# Reading a nanobody interface on SKA complex subunit 1, one replacement at a time

The target is SKA complex subunit 1 from Amniota, possibly one domain of it, and the binder is a nanobody whose residues are numbered sequentially along the chain shown. All structures and binding effects here come from calculation; none was measured in a laboratory.

Target sequence: MRGRLTLAQINTTLQALHAAAASKYKILHQNPKSMPTAVCSLYHRFQEEETKETKGEIFVVEADLKEFTQLKMDKRFHTILNVLRHCQRVREVRGGRLVRYVLC

Starting nanobody sequence: QVQLAETGGGLVQPGGARTLSCAASESLFSYGVIGWYRQAPGKPRELVAEINSNGRANYGDSLKGRFTISRDNAANTVNLQMNNLAPEDTALYYCNAWAMGRRRIEDYWGQGTQVTVSS

Co-folded model of the target and the binder:
């Protein structure tokens, strides 16, 4: 039985994706030599996750959502993600056992 | 349209304290990375502190725990508490926000507020 989805729930998830992207790309913009070790580890992970297919795109992975938001990666989240893909607000790029959510 | 507005600047004596406040639009406050930068005359602009929407804070190297950034969810403000101020802290202080727009990260700046530390 599918739970009821509202526009507010969909927008909240989209905006959480946007918030995670803002945090990720702010770190990528900074000089890694001036970062605390934990932040520097994030910086290097972000660089390693870049692929030819995502170059020039804004994307996040589930680990970014866990790091920078309070979203739960449950069935409702995945249902909302399907809606966002249908509406062309999110594209999925898969590779290396990783799903990248490209923001469109 | 005004997305960020700084308040709290002015003249302060050495050793003194001051709180700067950045009022942000609802969307920038809720989902952006908001921070404070400063620029002294003849020097490059430098990060003072930043805080994301879930409260993760990051501080510039030269501040050594004298400054604290925080969010006030009731007022939609990001506040910078500055303690033990010295003449070296004299600068124009800017609020900045990084936020995802439709397809790209967008960078917003306030007008700046002057802090002058002098006897």
């Amino acid at each position: 039985m599918r739970g009821r989805l509202t526009l507010a729930q969909i927008n909240t998830t989209l905006q959480a994706l946007h918030a995670a992207a803002a945090s990720k790309y702010k770190i990528l913009h900074q000089n890694p030599k001036s970062m605390p070790t934990a932040v520097c580890s994030l910086y290097h992970r972000f660089q390693e996750e870049e692929t030819k297919e995502t170059k020039g795109e804004i994307f996040v992975v589930e680990a970014d959502l866990k790091e920078f938001t309070q979203l739960k990666m449950d069935k409702r989240f995945h249902t909302i993600l399907n809606v966002l893909r249908h509406c062309q607000r999110v594209r999925e790029v898969r590779g290396g056992r990783l799903v990248r959510y490209v923001l469109c | 349209q005004v997305q960020l507005a700084e308040t709290g600047g002015g003249l302060v004596q050495p050793g003194g304290a001051r709180t700067l406040s950045c009022a942000a639009s609802e969307s920038l406050f809720s989902y952006g990375v908001i921070g404070w930068y400063r620029q002294a005359p003849g020097k490059p602009r430098e990060l003072v502190a930043e805080i994301n929407s879930n409260g993760r804070a990051n501080y510039g190297d030269s501040l050594k725990g004298r400054f604290t950034i925080s969010r006030d969810n009731a007022a939609n403000t990001v506040n910078l508490q500055m303690n033990n101020l010295a003449p070296e802290d004299t600068a124009l202080y800017y609020c900045n926000a990084w936020a995802m727009g439709r397809r790209r990260i967008e960078d917003y700046w306030g007008q700046g507020t002057q802090v002058t530390v002098s006897s």

## p.Tyr31His, p.Glu50Lys and p.Ser53Asp

The first design changed Tyr31 in CDR1 and Glu50 and Ser53 in CDR2. Predicted binding was sharply reduced, so the starting nanobody remained the best design so far. Tyr31 had hydrogen-bonded to the target's Gln15 and packed on Gln15 and Ala19. Glu50 had formed a salt bridge with the target's Lys26 and a hydrogen bond to Gln30, while Ser53 only brushed Ala19. The variant could not be placed reliably, so its new contacts are unknown. One likely problem is charge: p.Glu50Lys would set a positive side chain against the positive Lys26.

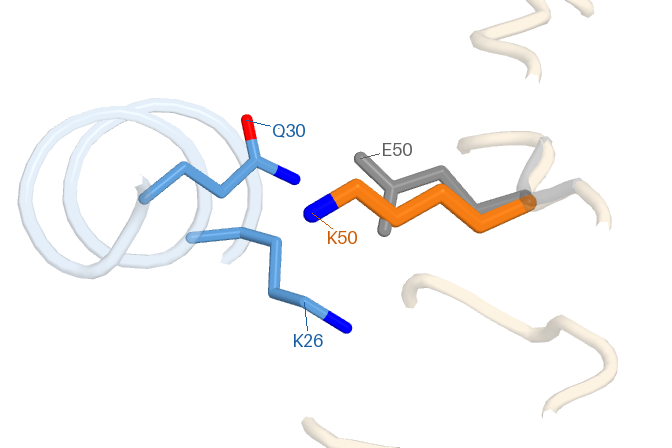
Binder p.Glu50Lys near target Lys26 and Gln30, with the variant laid onto the earlier design's pose; the old side chain is gray, the new one orange and the target's residues blue. In every panel, a dashed line is a polar contact in that particular model; the text follows the consensus of the predictions, so the two can differ.

## p.Ser30Arg and p.Ile105Phe

This design paired a CDR1 replacement with one in CDR3. The calculation favored it, and both changes were carried forward. Ser30 had no steady contact with the target; Arg30 packed on the target's Gln15, and its backbone hydrogen-bonded there. Ile105 had packed on Ala22 and Tyr25, and Phe105 also reached Ala21 and Ile58. Nearby, Tyr31 lost its hydrogen bond to Gln15 but gained packing on His18. The added contact, much of it nonpolar, may explain the gain, though the two replacements cannot be separated.

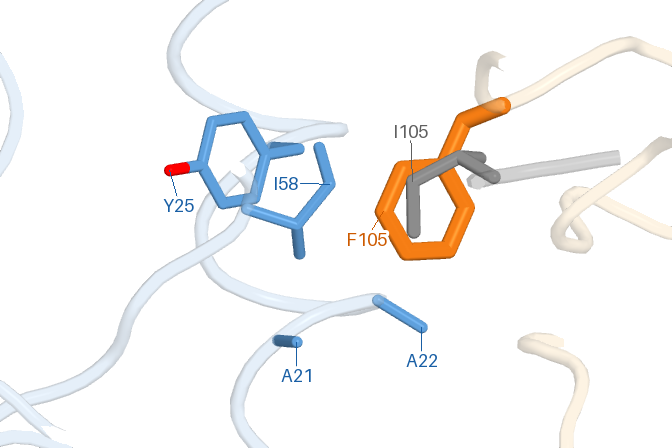
Binder p.Ile105Phe beside target Ala21, Ala22, Tyr25 and Ile58.

## p.Val33Ser, p.Asn96Tyr and p.Met100Phe

Here Val33 in CDR1 changed along with Asn96 and Met100 in CDR3. The combination is expected to reduce affinity by a large margin, and it was dropped. Val33 had packed on the target's Ala22, but Ser33 only grazed Lys26. Residue 96 stayed at the edge of Lys26 either way. Phe100 actually extended its packing from Ile58 to His18 and Leu103. Elsewhere, Tyr37 lost its hydrogen bond to Lys26. Swapping nonpolar valine for small, polar serine beside an alanine is a plausible part of the cost.

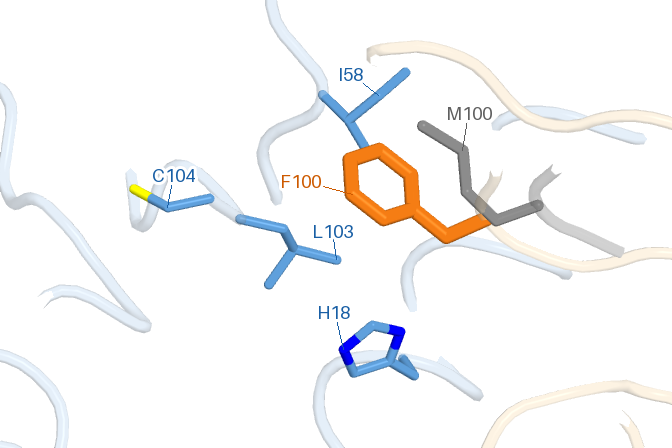
Binder p.Met100Phe among target His18, Ile58, Leu103 and Cys104.

## p.Tyr31Thr, p.Ser53Val and p.Phe105Ile

One residue in each CDR changed, with position 105 returning to its original isoleucine. Computed binding went up, and all three replacements joined the best design so far. Thr31 still packed on the target's Gln15 and His18, as Tyr31 had. Val53 turned a marginal approach to Ala19 into real packing. Ile105 kept Ala21 and Tyr25 but gave up Ala22 and Ile58. Several hydrogen bonds from CDR2 to the target's backbone disappeared too, so the gain did not come from simply adding contacts. Nonpolar valine against Ala19 may have helped.

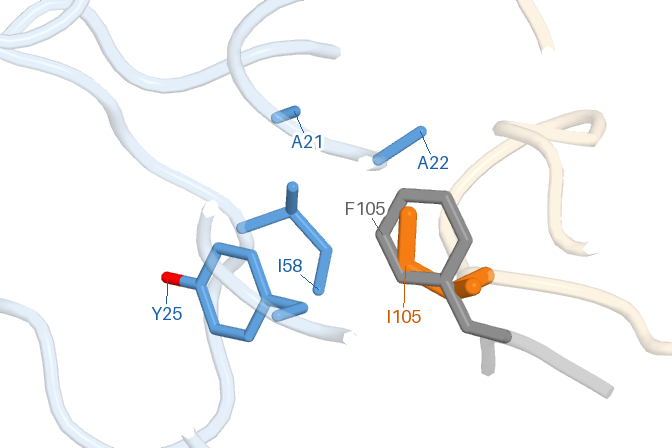
Binder p.Phe105Ile beside target Ala21, Ala22, Tyr25 and Ile58.

## p.Glu50Asp, p.Arg56Lys and p.Arg103Tyr

Two CDR2 replacements that kept their charge were combined with a CDR3 change from arginine to tyrosine. Predicted binding fell sharply, and the previous design was retained. Glu50 had packed on and paired with the target's Lys26. Arg56 lay loosely beside Leu42, Glu67 and Phe68, and Arg103 lightly touched Ile58 and Cys104. No reliable placement emerged for the variant, so the contacts cannot say which replacement was responsible.

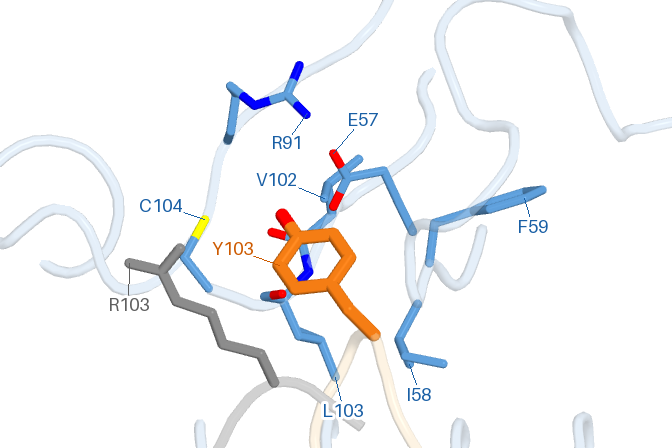
Binder p.Arg103Tyr near target Glu57, Ile58, Phe59, Arg91, Val102, Leu103 and Cys104, with the variant laid onto the earlier design's pose.

## p.Thr31Lys and p.Arg103Ile

This design put lysine at position 31 in CDR1 and isoleucine at position 103 in CDR3. It was strongly disfavored by the calculation, and neither change was kept. Thr31 had packed on the target's Gln15 and His18, whereas Lys31 held only His18. Residue 103 made the same faint contacts with Ile58 and Cys104 before and after. A long, charged side chain may suit this spot less well than compact threonine, but the share due to position 103 is unknown.

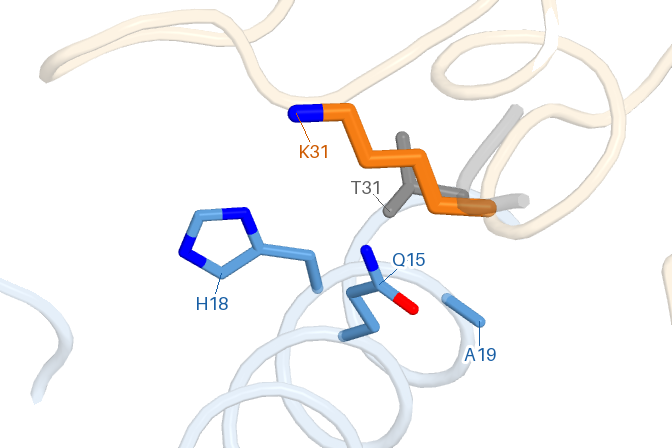
Binder p.Thr31Lys beside target Gln15, His18 and Ala19.

## p.Thr31Leu and p.Ile105Val

Leucine was tried in CDR1 together with a slightly smaller nonpolar residue in CDR3. A large drop in affinity is predicted, and the best design so far did not change. Leu31 packed on the target's Gln15 but lost His18. Val105 kept Tyr25 and exchanged Ala21 for Ala22. Away from the replacements, Asn52 lost its hydrogen bond to Ser23, and Trp98 no longer packed on Tyr25. Bulky, nonpolar leucine may be a poor match for the polar Gln15 and His18, though p.Ile105Val could share the blame.

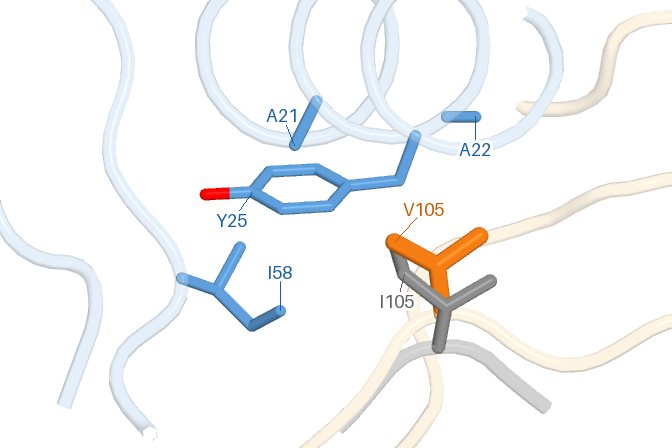
Binder p.Ile105Val beside target Ala21, Ala22, Tyr25 and Ile58.

## p.Asn52Ile and p.Arg103Gly

The next design changed Asn52 in CDR2 and Arg103 in CDR3. Predicted binding was improved, and both replacements were carried forward. Asn52 had hydrogen-bonded to the target's Ser23; Ile52 packed on Phe68 instead. Gly103 stayed as loosely placed near Ile58 and Cys104 as arginine had been. Val53 gained packing on Thr69, Asn54 on Gln70, and Trp98 a hydrogen bond to the backbone of Ala22. Pairing isoleucine with the nonpolar ring of Phe68 is a reasonable explanation, but p.Arg103Gly was not tested alone.

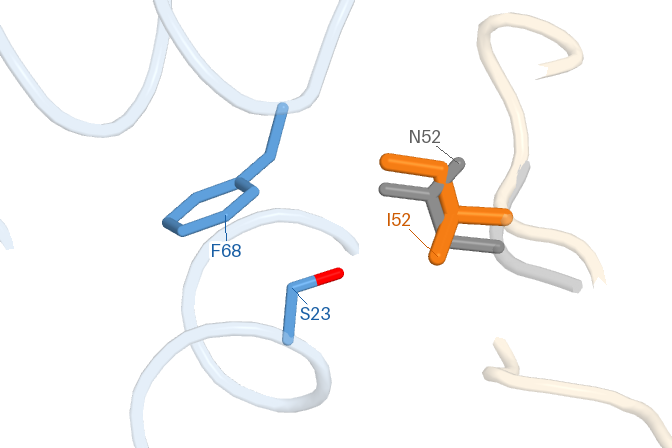
Binder p.Asn52Ile near target Ser23 and Phe68.

## p.Val33Leu, p.Asn54Tyr and p.Gly103Asp

All three CDRs were altered, with a larger side chain at each position. The set is expected to reduce affinity, and it was not adopted. Val33 had packed on the target's Ala22, Ser23 and Lys26, but Leu33 kept only Lys26. Asn54 had hydrogen-bonded to the backbone of Glu67 and Phe68 and packed on Phe68, Thr69 and Gln70; Tyr54 retained only Gln70. Asp103 still made only light contact. Losing asparagine's hydrogen bonds may have contributed, although leucine's narrower contact is also a candidate.

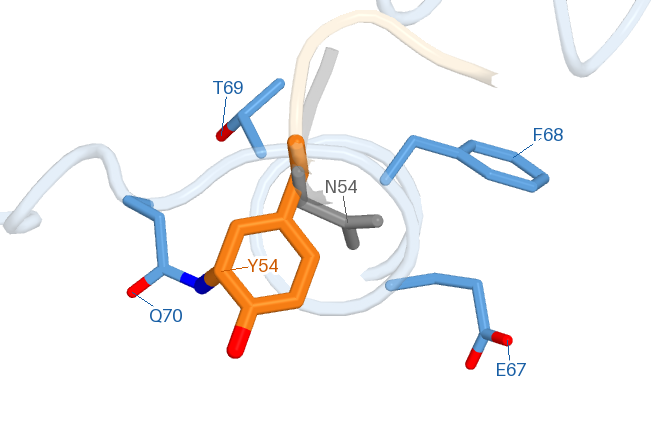
Binder p.Asn54Tyr beside target Glu67, Phe68, Thr69 and Gln70.

## p.Thr31Tyr and p.Trp98Leu

Tyrosine returned to CDR1 while the CDR3 tryptophan became leucine. Computed binding went down steeply, and the best design so far stood. Tyr31 packed on the target's Gln15 and His18, just as threonine had. Trp98 had packed on Ala22, Tyr25, Lys26 and His29 and hydrogen-bonded to the backbone of Ala22, but Leu98 kept only Lys26. The lost aromatic contact is a possible reason, but this pair alone cannot prove it.

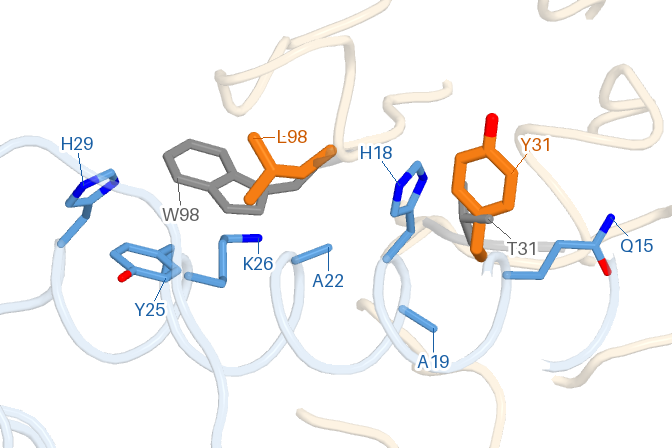
Binder p.Trp98Leu and p.Thr31Tyr near target Gln15, His18, Ala19, Ala22, Tyr25, Lys26 and His29.

## p.Trp98Thr and p.Met100Tyr

Both replacements were in CDR3. Predicted binding was essentially unchanged, so the earlier design was kept. Thr98 held only the target's Lys26, no more than leucine had, while Tyr100 packed on His18, Ile58 and Leu103 exactly as methionine did. Asn96 gained a hydrogen bond to Lys26, which may have offset part of the loss. The result also means that losing tryptophan's contacts is not enough, by itself, to account for the preceding design.

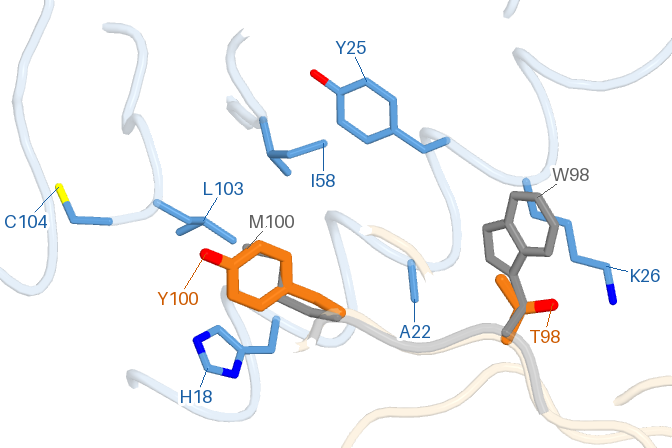
Binder p.Met100Tyr and p.Trp98Thr near target His18, Ala22, Tyr25, Lys26, Ile58, Leu103 and Cys104.

## p.Ile52Val, p.Asn54Trp and p.Ala99Met

Two CDR2 positions and one in CDR3 changed together. The calculation strongly disfavored the result, and nothing was carried forward. Val52 gave up packing on the target's Phe68 and only skimmed Ser23. Trp54 packed more widely, adding Ala16 and Ala19, and hydrogen-bonded to Gln70, but asparagine's hydrogen bonds to the backbone of Glu67 and Phe68 were gone. Residue 99 remained on the fringe of Ala22. Wider contact evidently did not secure a better prediction; the shorter valine's loss of Phe68 may have mattered.

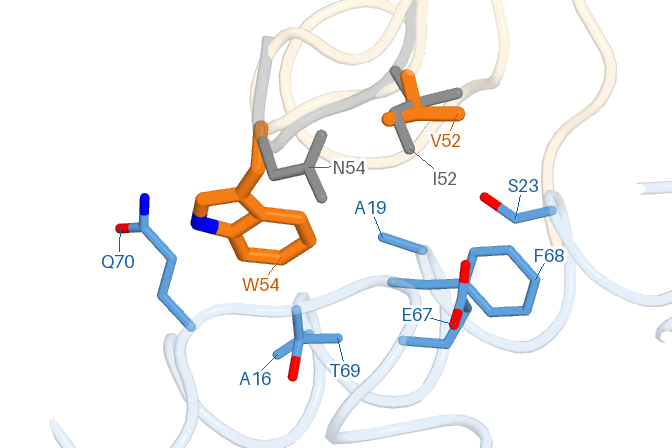
Binder p.Asn54Trp and p.Ile52Val near target Ala16, Ala19, Ser23, Glu67, Phe68, Thr69 and Gln70.

## p.Arg56Gly and p.Met100Phe

This design removed a charged side chain from CDR2 and placed an aromatic one in CDR3. It was predicted to bind about as well as the best design so far, which stayed in place. Arg56 had formed a salt bridge with the target's Glu67 and a hydrogen bond to its backbone; Gly56 made no steady contact. Phe100 packed on the same His18, Ile58 and Leu103 as methionine. The salt bridge may therefore add little overall, unless phenylalanine compensated for its loss.

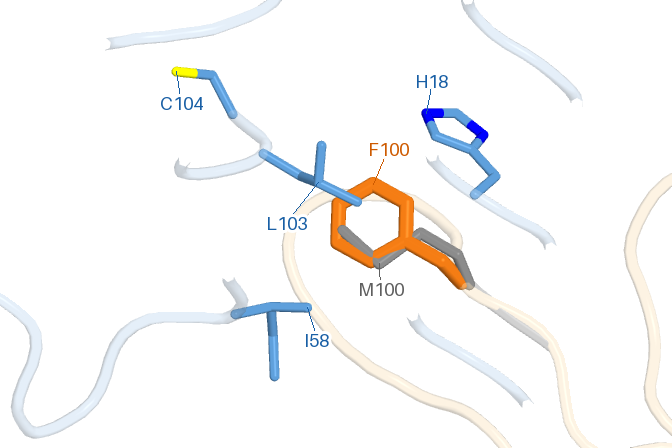
Binder p.Met100Phe among target His18, Ile58, Leu103 and Cys104.

## p.Thr31Leu and p.Val53Phe

Larger nonpolar side chains were introduced in CDR1 and CDR2. A large loss of affinity is expected, and both were rejected. Leu31 again kept the target's Gln15 but not His18. Phe53 held Ala19 and Thr69 and added Ala16, while neighboring Arg30 lost its packing on Gln15. Bulk may be poorly tolerated here, though the design does not show which replacement did more harm.

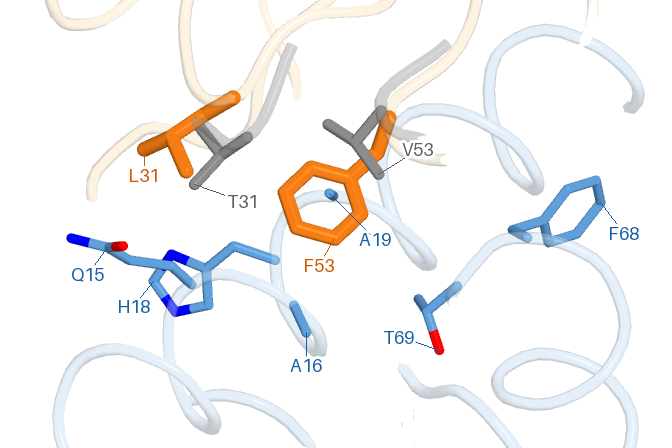
Binder p.Val53Phe and p.Thr31Leu near target Gln15, Ala16, His18, Ala19, Phe68 and Thr69.

## p.Thr31Ala and p.Glu50Asp

A smaller CDR1 residue was combined with a shorter acidic residue in CDR2. The calculation saw no real difference, and the existing best was retained. Ala31 packed on the target's Gln15 without His18. Asp50 preserved the salt bridge with Lys26, consistent with negative charge being the useful feature there. Trp98 lost its contacts with Ala22, yet the prediction held steady.

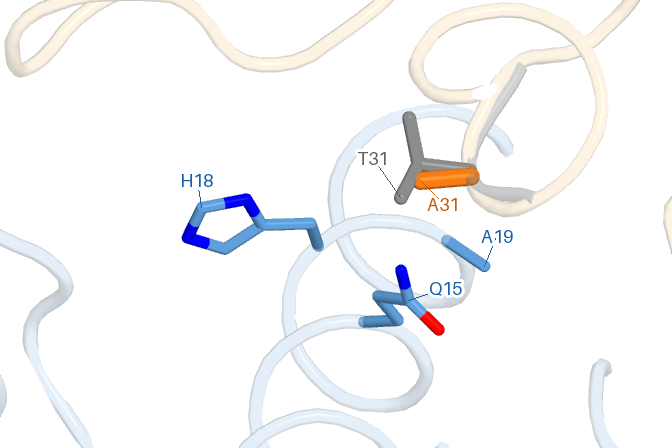
Binder p.Thr31Ala beside target Gln15, His18 and Ala19.

## p.Thr31Ser and p.Gly103Phe

Serine replaced threonine in CDR1, and phenylalanine replaced glycine in CDR3. Computed binding barely moved, so neither was adopted. Ser31 kept the target's Gln15 and His18 and added Ala19, as might be expected from another small, polar residue. Phe103 had no steady contact, giving its ring no evident role. Glu50 gained packing on Lys26, while Trp98 again lost Ala22.

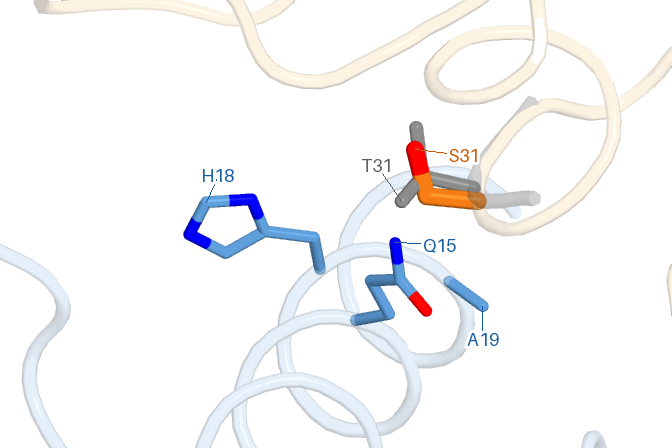
Binder p.Thr31Ser beside target Gln15, His18 and Ala19.

## p.Arg30Ser, p.Thr31Tyr and p.Gly103Arg

These replacements restored the starting residues at two CDR1 positions and one in CDR3. Affinity is predicted to be reduced, and the best design so far was unchanged. Ser30 merely touched the target's Gln15, where Arg30 had packed. Tyr31 kept Gln15 and His18 and added Ala19, while Arg103 stayed close only to Ile58. The smaller serine's weaker hold on Gln15 is one possible cause, but the three effects remain entangled.

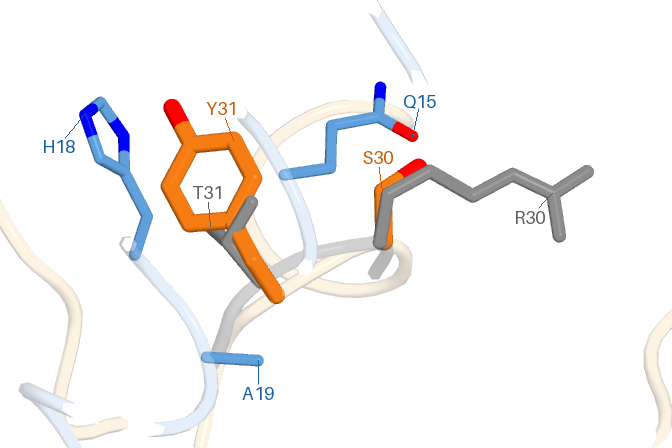
Binder p.Thr31Tyr and p.Arg30Ser beside target Gln15, His18 and Ala19.

## p.Arg30Asn and p.Arg56Lys

The last design changed one residue in CDR1 and one in CDR2. Predicted binding was again about level, and neither replacement was kept. Asn30 still packed on the target's Gln15. Lys56 reproduced arginine's salt bridge with Glu67 and its hydrogen bond to the backbone there, as its shared positive charge would suggest.

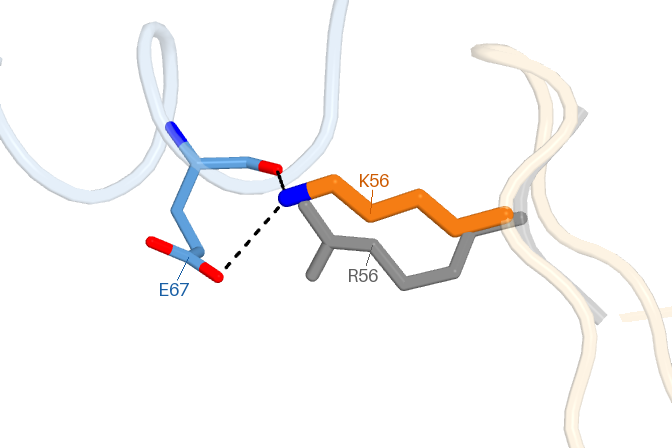
Binder p.Arg56Lys beside target Glu67.

## The best design overall

The overall best was the design that introduced p.Asn52Ile and p.Arg103Gly. It is predicted to bind far better than the starting nanobody, from which it differs by p.Ser30Arg, p.Tyr31Thr, p.Asn52Ile, p.Ser53Val and p.Arg103Gly.

Final nanobody sequence: QVQLAETGGGLVQPGGARTLSCAASESLFRTGVIGWYRQAPGKPRELVAEIIVNGRANYGDSLKGRFTISRDNAANTVNLQMNNLAPEDTALYYCNAWAMGRGRIEDYWGQGTQVTVSS

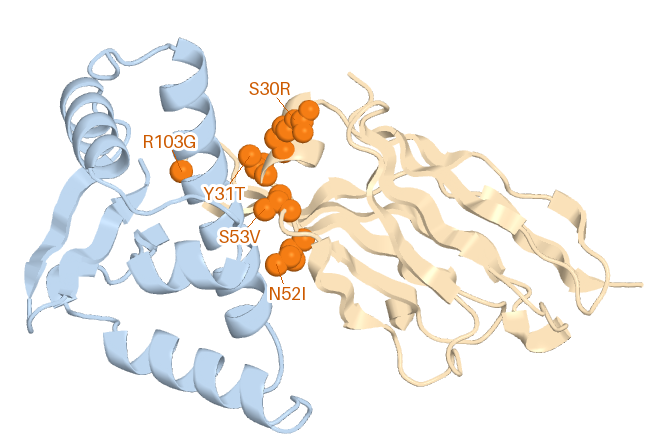
The whole final complex, with the target pale blue, the binder pale orange and the side chains that differ from the start shown as orange spheres.

## What this target wants from a binder

The predictions favor a mostly nonpolar center framed by a few polar and charged contacts. In CDR2, Ile52 against the target's Phe68 and Val53 against Ala19 and Thr69 belong to the best design; the phenylalanine tried at 53 came with a large loss. Asn54 appears worth keeping for its hydrogen bonds to the backbone of Glu67 and Phe68, since both larger aromatic replacements appeared in weaker designs.

In CDR1, position 31 seems to suit a small residue: threonine, serine and alanine fared well, while lysine, leucine and a return to tyrosine all appeared in losing combinations. Arginine or asparagine at 30 can pack on Gln15. Val33 is best left alone on present evidence.

An acidic residue at 50 suits Lys26, and lysine there should be avoided. A positive residue at 56 can pair with Glu67, but glycine's level result suggests this is optional. In CDR3, position 100 accepts methionine, tyrosine or phenylalanine against His18, Ile58 and Leu103. Ile105 supports the nonpolar center, whereas Trp98 makes many contacts without being clearly essential. Position 103 offers little contact to build on.

Most of these lessons come from replacements made together, so they are best treated as starting hypotheses for single changes.